Client: Which surface of the target does this nanobody cover?

Consultant: It covers a mostly helical face, and the edge of a strand, on a plasmid stabilization protein from Alphaproteobacteria.

Client: The target sequence is: MTYTVIFSFEARMDLADLFDYLAEKAGEDFAQAYIRKIIDHCHRFDMFPRRGTLRDDIEPGLRLVGYRRRATIAFRVEEHTVTIARILYGGKSLGGPDDAEEDDDLL

The starting nanobody is: QVQLVESGGGLVQPGRSLRLSCAASGYISKFSLMAWYRQAPGKQRELVASIFLKDMTDYADSVKGRFTISRDNGKNTVYLQMNSLKPEDTAVYYCNVNGKDYWGQGTQVTVSS

Folding the sequences together gives this model.
Amino acid sequence: MTYTVIFSFEARMDLADLFDYLAEKAGEDFAQAYIRKIIDHCHRFDMFPRRGTLRDDIEPGLRLVGYRRRATIAFRVEEHTVTIARILYGGKSLGGPDDAEEDDDLL
Amino acid sequence: QVQLVESGGGLVQPGRSLRLSCAASGYISKFSLMAWYRQAPGKQRELVASIFLKDMTDYADSVKGRFTISRDNGKNTVYLQMNSLKPEDTAVYYCNVNGKDYWGQGTQVTVSS
């Protein structure tokens, strides 16, 4: 069974902010490659998407999975759809957006 | 920071079309999320349409099938094609980049007999 992968409005804003951050820190070519690769990675959730850590304490059905040690992908799996809810970078230590949903319990 | 200039609004009859343009200056990339919002008198500003990259679009339910957001290859201009306009589309339309609290003066769209 193959799922349709979609990005939420918030995840799209996260990707836009991440691009700007990485472009400033490491150059536009690096940032473009990173963003394309994480998007491609998320699209591979179309098969066997029930991975990562379930965080029902934050939001029912929310799952978190790491990406290359610096990013966390927050997502939900429904009957035919995987919704990428957020893309969080750097654990906030690098000055990225401080916007993990209800991130207080994780600190 | 970004400066935003909206244009293309006007007074039109119901059922007609308008095309809005937003010229953005300052730092904009092809990975910027661009959006149109609107605000009618006495109401809160609401998201109308957004575009990320060239093909990740989203629309408010009230405009689906009638409005089309698009973005040029230069990445500094976003458009809103508004077809089959209705009186309830009357509002000031604003464009936005990355959800930031930077707004231009907007462009007035009035749909009236």
């Amino acid at each position: 069974m193959t799922y349709t992968v979609i990005f939420s409005f918030e995840a799209r804003m996260d990707l836009a902010d991440l691009f700007d951050y990485l472009a400033e820190k490491a150059g536009e070519d690096f940032a473009q490659a990173y963003i394309r690769k994480i998007i491609d990675h998320c699209h591979r959730f179309d098969m066997f998407p029930r991975r990562g850590t379930l965080r029902d304490d934050i939001e029912p059905g929310l799952r978190l999975v790491g990406y290359r040690r610096r990013a966390t992908i927050a997502f939900r799996v429904e009957e035919h759809t995987v919704t990428i809810a957020r893309i969080l970078y750097g654990g906030k230590s690098l000055g990225g957006p401080d916007d993990a949903e209800e991130d207080d319990d994780l600190l | 920071q970004v400066q935003l200039v909206e244009s293309g609004g006007g007074l039109v009859q119901p059922g007609r079309s308008l095309r809005l343009s937003c010229a953005a200056s300052g730092y904009i990339s092809k990975f910027s999320l661009m959006a149109w919002y609107r605000q009618a008198p006495g109401k809160q500003r609401e998201l109308v349409a957004s575009i990320f990259l060239k093909d990740m679009t989203d629309y408010a339910d009230s405009v689906k099938g009638r409005f089309t957001i698009s973005r040029d290859n230069g990445k500094n201009t976003v458009y809103l094609q508004m077809n089959s306009l209705k009186p309830e589309d009357t509002a000031v339309y604003y464009c936005n980049v990355n959800g930031k609290d930077y707004w231009g003066q907007g462009t007035q769209v009035t749909v009236s007999s």

Consultant: Numbering runs sequentially along each chain, not by an antibody scheme. All structures and binding outcomes here are computed, not measured. In the binder's CDR1 loop, F31 rests against target F19, Q32, I35 and R36. In CDR2, F52 meets target R12 and L15, while K100 in CDR3 forms a salt bridge with target D17. Each trial makes replacements in the incumbent, the best binder so far, and is compared with it.

Client: Is F31→L with F52→Y likely to harm binding?

Consultant: Yes, it is predicted to be very harmful. Both binder rings originally lie against the target's helices, but the variant has no reliable pose, so neither replacement can be singled out.

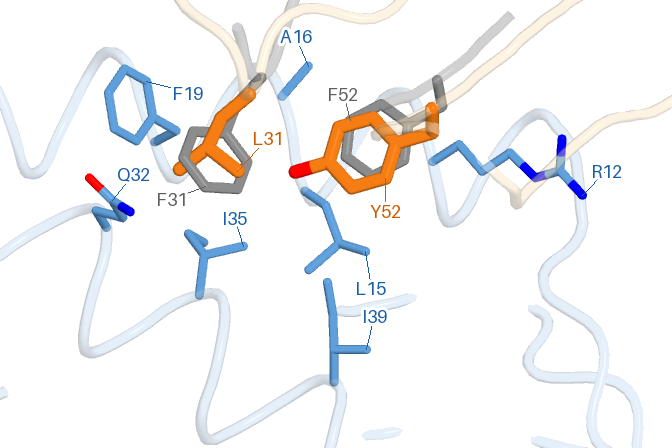
F31→L and F52→Y, old side chains in gray and new in orange, with target R12, L15, F19 and I35 in blue. Dashes in these pictures mark polar contacts in a single prediction; the discussion ignores those that don't recur across predictions.

Client: Is the binder worse than the incumbent after Y27→F, S29→Y and F52→L?

Consultant: No, it is predicted to bind about the same, so the incumbent stays. Binder L52 keeps target R12 and L15 and adds A16, while F27 and Y29 make no lasting contact. The pose shifts, taking binder F31 off target F19 and bringing binder L53 onto it, so gains may offset losses.

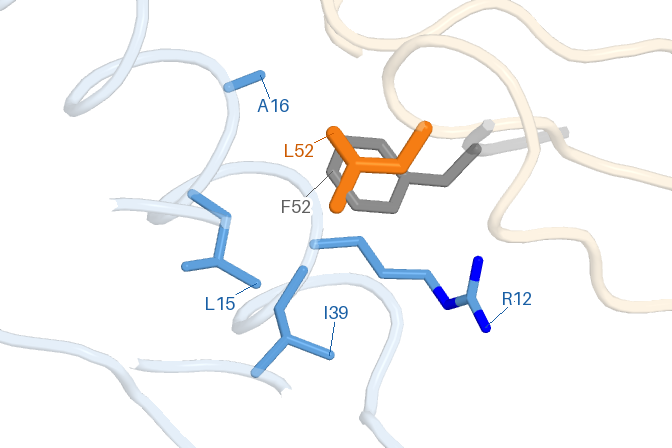
F52→L with target R12, L15 and A16.

Client: Which direction does binding move with M56→Q?

Consultant: Sharply downward, in the prediction. Binder M56 in CDR2 lies against target F7 and R12, and its backbone hydrogen-bonds to that arginine. With glutamine the placement is uncertain, suggesting that this particular pose depends on methionine's nonpolar packing.

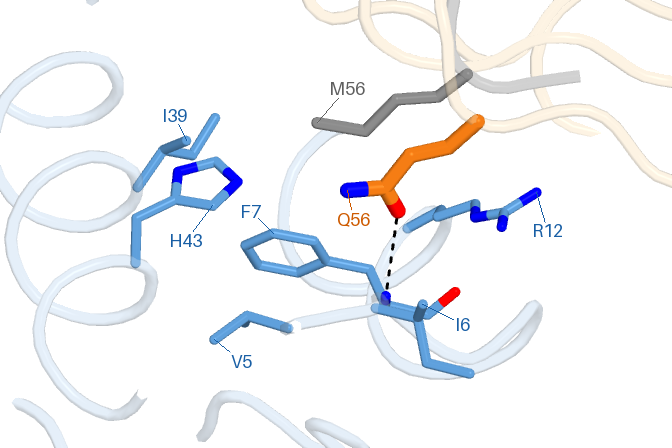
M56→Q with target I6, F7 and R12.

Client: Does the variant with Y27→V and F31→M bind more tightly or more loosely?

Consultant: More loosely, as modelled. Binder M31 keeps target F19, Q32 and I35 but loses R36, and binder V27 gives up the tyrosine's glancing contacts. Losing the rings may leave less surface covered.

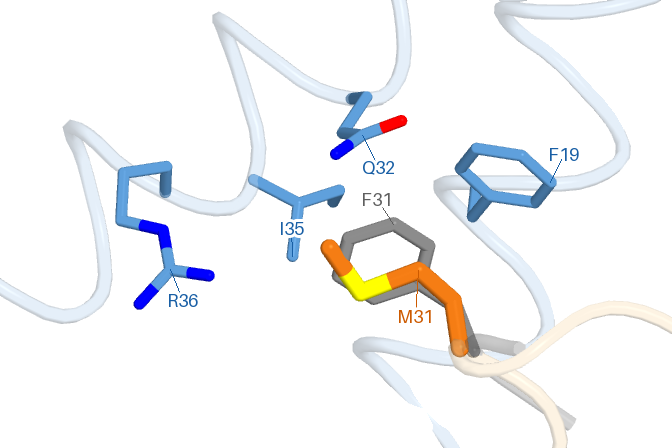
F31→M with target F19, Q32, I35 and R36.

Client: What is the expected affinity change for F31→L with F52→N?

Consultant: A large decrease is expected. No dependable pose emerges. As in the first trial, both phenylalanines are replaced, and their hydrophobic packing is plausibly missed.

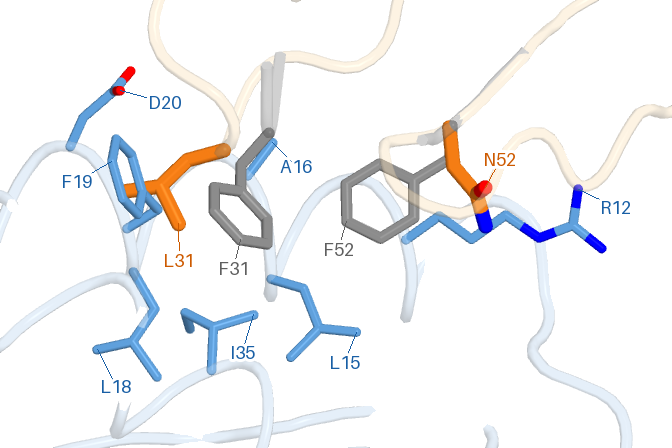
F31→L and F52→N, overlaid on the earlier pose, with target R12, L15, F19 and I35.

Client: Are S29→L, L33→E and D58→Y likely to be harmful?

Consultant: Yes, severe harm is predicted. Binder L33 sits against target F9, R12 and M13, where partly burying a charge could be costly. With three replacements and no clear pose, that remains a guess.

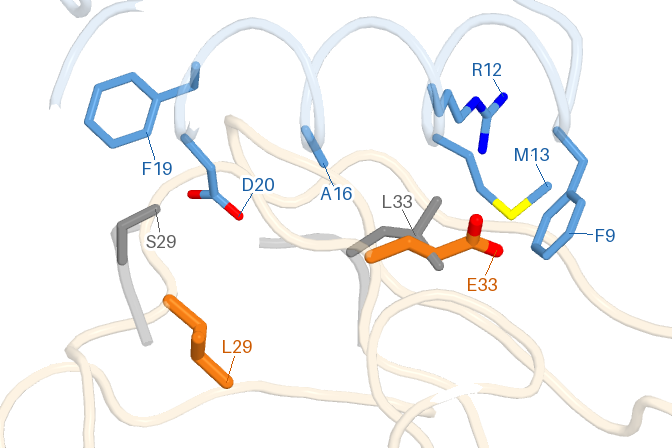
L33→E and S29→L, overlaid on the earlier pose, with target F9, R12, M13 and F19.

Client: Is the binder worse after K30→F?

Consultant: No, predicted binding is about the same. Binder K30 touches target Q32 but sits near the like charge of target R36. Phenylalanine removes that charge without finding a steady contact, so the effects may cancel. The starting design remains the incumbent.

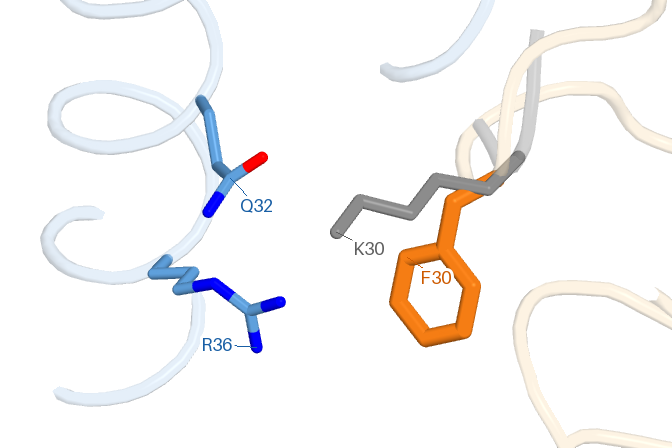
K30→F with target Q32 and R36.

Client: Which way does binding move with S29→D, K30→F and S32→F?

Consultant: Upward, by prediction, and this becomes the incumbent. Where binder S32 only grazes target A16, F32 lies across target L15, A16, F19, I35 and I39. The pose shifts, and binder F30 meets target Q32, I35, R36 and I39, taking over much of binder F31's site. The backbones of binder D29 and F30 hydrogen-bond to target Q32. Covering this hydrophobic patch probably helps, although K30→F alone brings no gain.

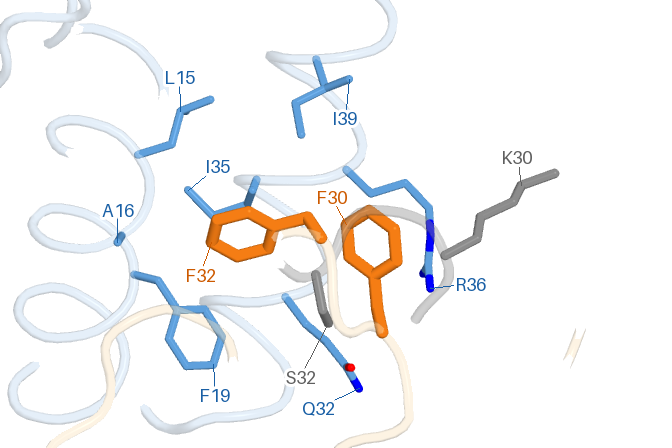
K30→F and S32→F, the old binder overlaid on the new pose, with target L15, F19, I35 and I39.

Client: With I28→T and M56→Q, is binding tighter or looser?

Consultant: Tighter, as computed, and both replacements carry forward. Binder T28 keeps target F19 but loses target E28. Binder Q56 retains methionine's contacts with target I6 and F7 and adds a hydrogen bond to the F7 backbone. The same replacement fares badly earlier, so the shifted pose may be what lets its amide pair with the strand, though its share of the gain is not isolated.

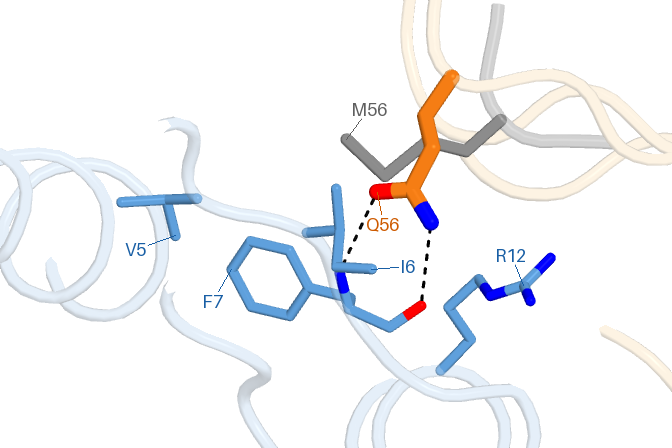
M56→Q with target V5, I6, F7 and R12.

Client: What affinity change is expected from F30→Q, Q56→F and N98→V?

Consultant: A steep predicted decrease. The variant cannot be placed reliably. It lacks both the ring that covers target I35 and the amide that bonds to target F7, and either loss could matter.

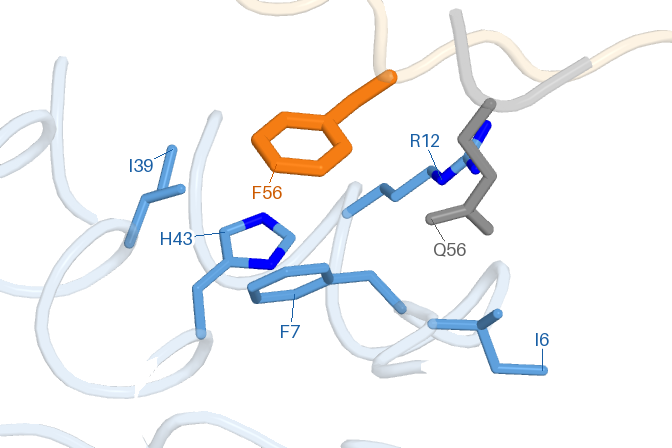
Q56→F with target I6, F7 and R12.

Client: Is Y27→R with F32→L likely to hurt binding?

Consultant: Yes, badly, according to the prediction. Binder position 27 trades a hydrogen bond to target D20 for a salt bridge with target E28. Binder L32 keeps target L15 and I35 but loses A16 and F19, suggesting that leucine is too small to span the patch.

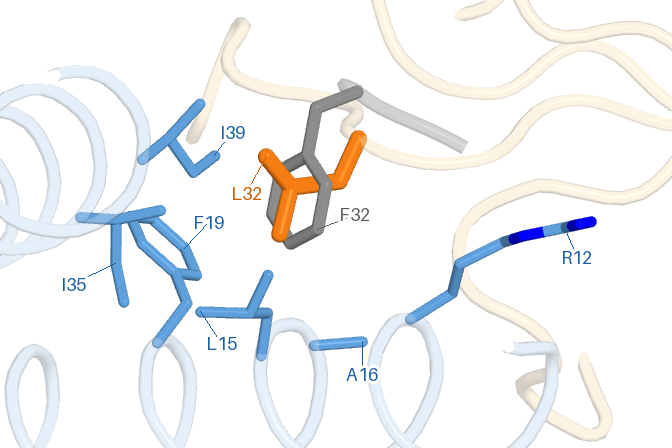
F32→L with target L15, A16, F19 and I35.

Client: Is the binder worse after Q56→Y and K100→Y?

Consultant: Yes, it is predicted to bind far worse. In a shifted pose, binder Y56 leaves the strand for target F19. Binder Y100 finds no steady partner, forfeiting lysine's salt bridges with target D17 and D20. Added rings seem a poor substitute for these polar links.

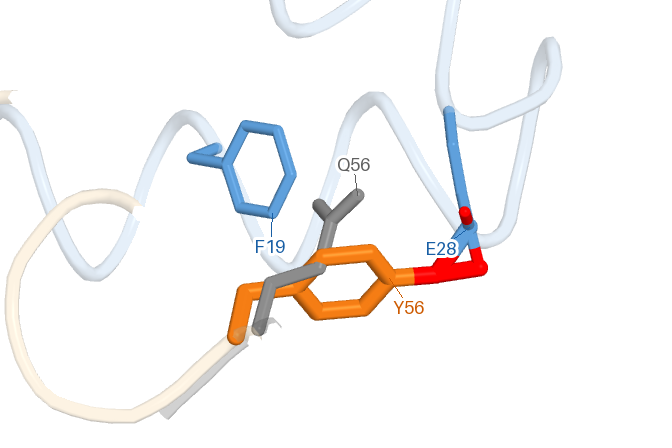
Q56→Y, the old binder overlaid on the new pose, with target F19 and E28.

Client: Which direction does binding take with L33→F and F52→L?

Consultant: Far downward, as modelled. Binder F33 still touches target R12, but binder L52 loses target R12 and L15, keeping F7 and I39. Binder Q56 also loses its strand hydrogen bond, and binder D58 its salt bridge with target R12. F52→L is tolerated in an earlier combination, so the cost may come from the newer pose or from L33→F.

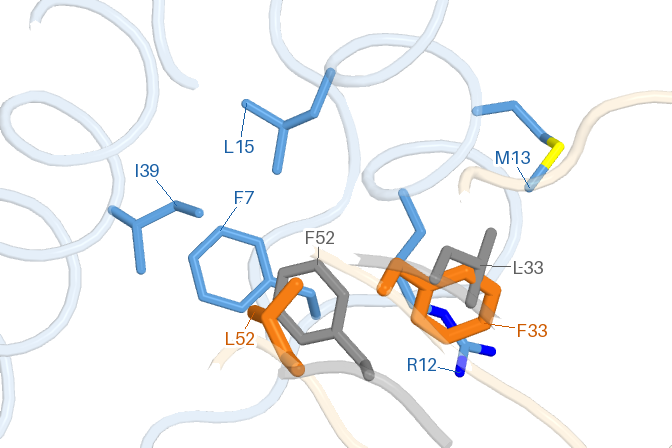
F52→L and L33→F with target F7, R12, M13 and L15.

Client: Does the T28→Y variant bind more tightly or more loosely?

Consultant: Much more loosely, by prediction. Binder T28 rests on target F19, whereas tyrosine only brushes target Q32. Hydrogen bonds from binder Y27 to target D20 and binder S50 to target R12 also vanish. The bulky ring may not fit where threonine and isoleucine do.

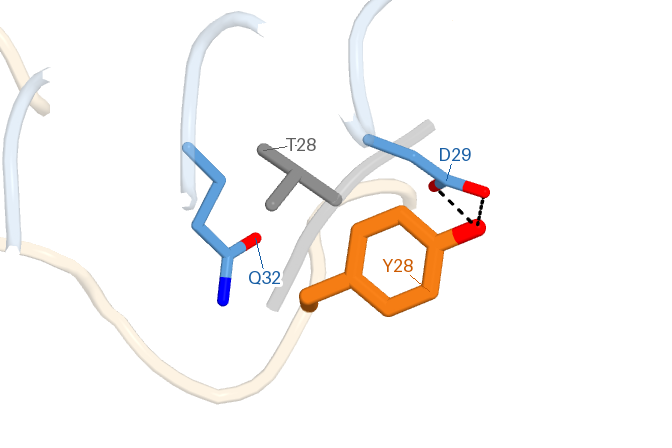
T28→Y, the old binder overlaid on the new pose, with target D29 and Q32.

Client: What is the expected affinity change for F32→I with D58→Y?

Consultant: A large computed drop. There is no trustworthy pose to explain it, but the replacements remove the ring on the hydrophobic patch and the acid paired with target R12.

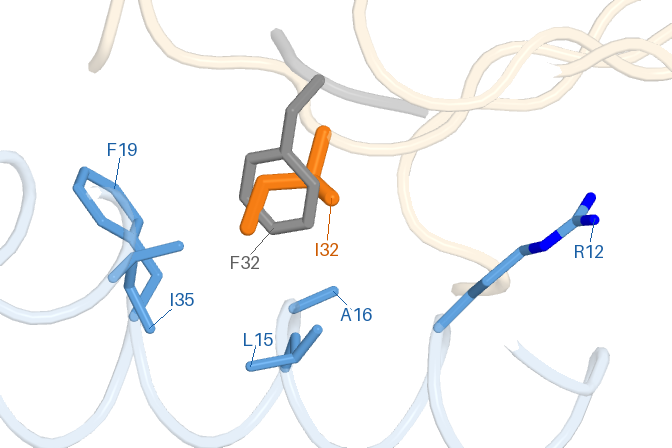
F32→I with target L15, A16, F19 and I35.

Client: Are F30→K, F52→Y and K100→R likely to be harmful?

Consultant: Yes, they are predicted to be very damaging. The binder's placement is unresolved. Lysine may return a positive charge near target R36, and tyrosine adds a hydroxyl at a largely nonpolar contact, but neither effect is isolated.

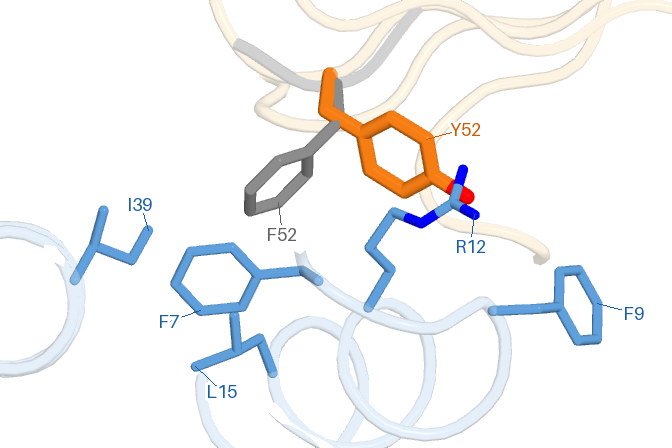
F52→Y, overlaid on the earlier pose, with target F7, R12, L15 and I39.

Client: Is the binder worse than the incumbent after D101→R?

Consultant: No, it is predicted to bind far better and becomes the incumbent. Binder D101 in CDR3 has no steady partner, whereas arginine lies along target D20 and A23 and forms salt bridges with target E24 and E28. This lone replacement earns the credit, probably because a long positive side chain suits that acidic stretch. Other contacts adjust too, with binder T28 gaining a hydrogen bond to target Q32 and binder Y27 losing its bond to target D20.

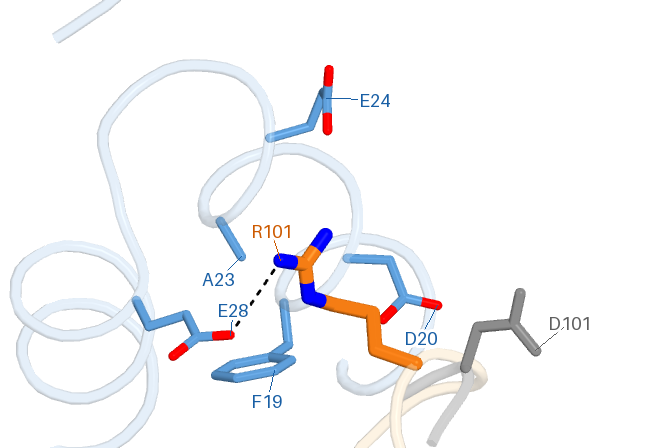
D101→R, the old binder overlaid on the new pose, with target D20, A23, E24 and E28.

Client: Which way does binding move with L33→R, R101→D and Y102→I?

Consultant: Steeply downward, in the prediction. No convincing pose remains. The variant gives up binder R101's salt bridges, binder Y102's hydrogen bond to target E28, and the leucine against target M13. Undoing the previous gain probably contributes.

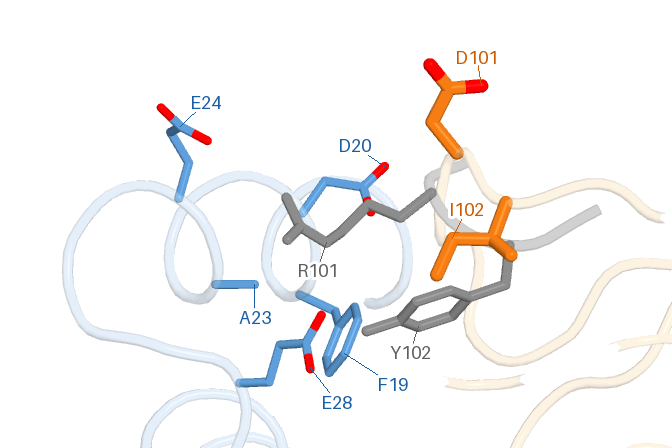
R101→D and Y102→I, overlaid on the earlier pose, with target F19, D20, E24 and E28.

Client: Which design is best overall?

Consultant: The one carrying I28→T, S29→D, K30→F, S32→F, M56→Q and D101→R. It is predicted to bind far better than the start, with a confidently modelled interface. Its sequence is: QVQLVESGGGLVQPGRSLRLSCAASGYTDFFFLMAWYRQAPGKQRELVASIFLKDQTDYADSVKGRFTISRDNGKNTVYLQMNSLKPEDTAVYYCNVNGKRYWGQGTQVTVSS

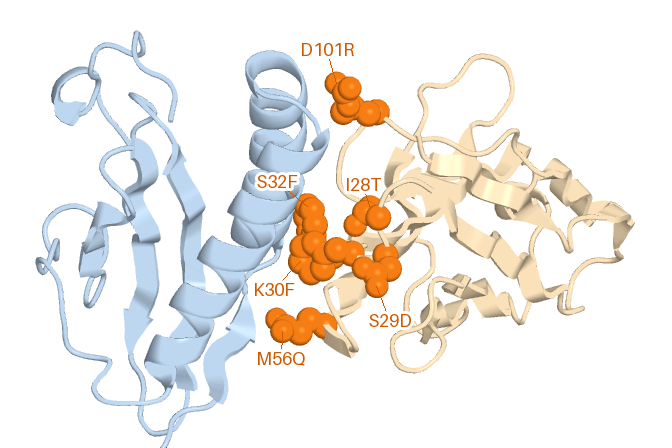
The whole final complex, with the target pale blue, the binder pale orange and side chains that differ from the start as orange spheres.

Client: What does this target want from a binder?

Consultant: The predictions favor phenylalanines at binder positions 30, 32 and 52, together covering target F7, L15, F19, I35 and I39. The clearest single gain is arginine at binder 101, facing target E24 and E28, with binder K100 and Y102 making hydrogen bonds alongside. In this pose, they also favor glutamine at binder 56 to pair with the target's strand, and a compact residue at binder 28.

They argue against an acid at binder 101 or a bulky ring at 28. Shrinking the phenylalanines, putting a ring at binder 56, or replacing binder L33 with a charged or aromatic residue also looks unfavorable in the later designs, though that evidence comes from combined replacements.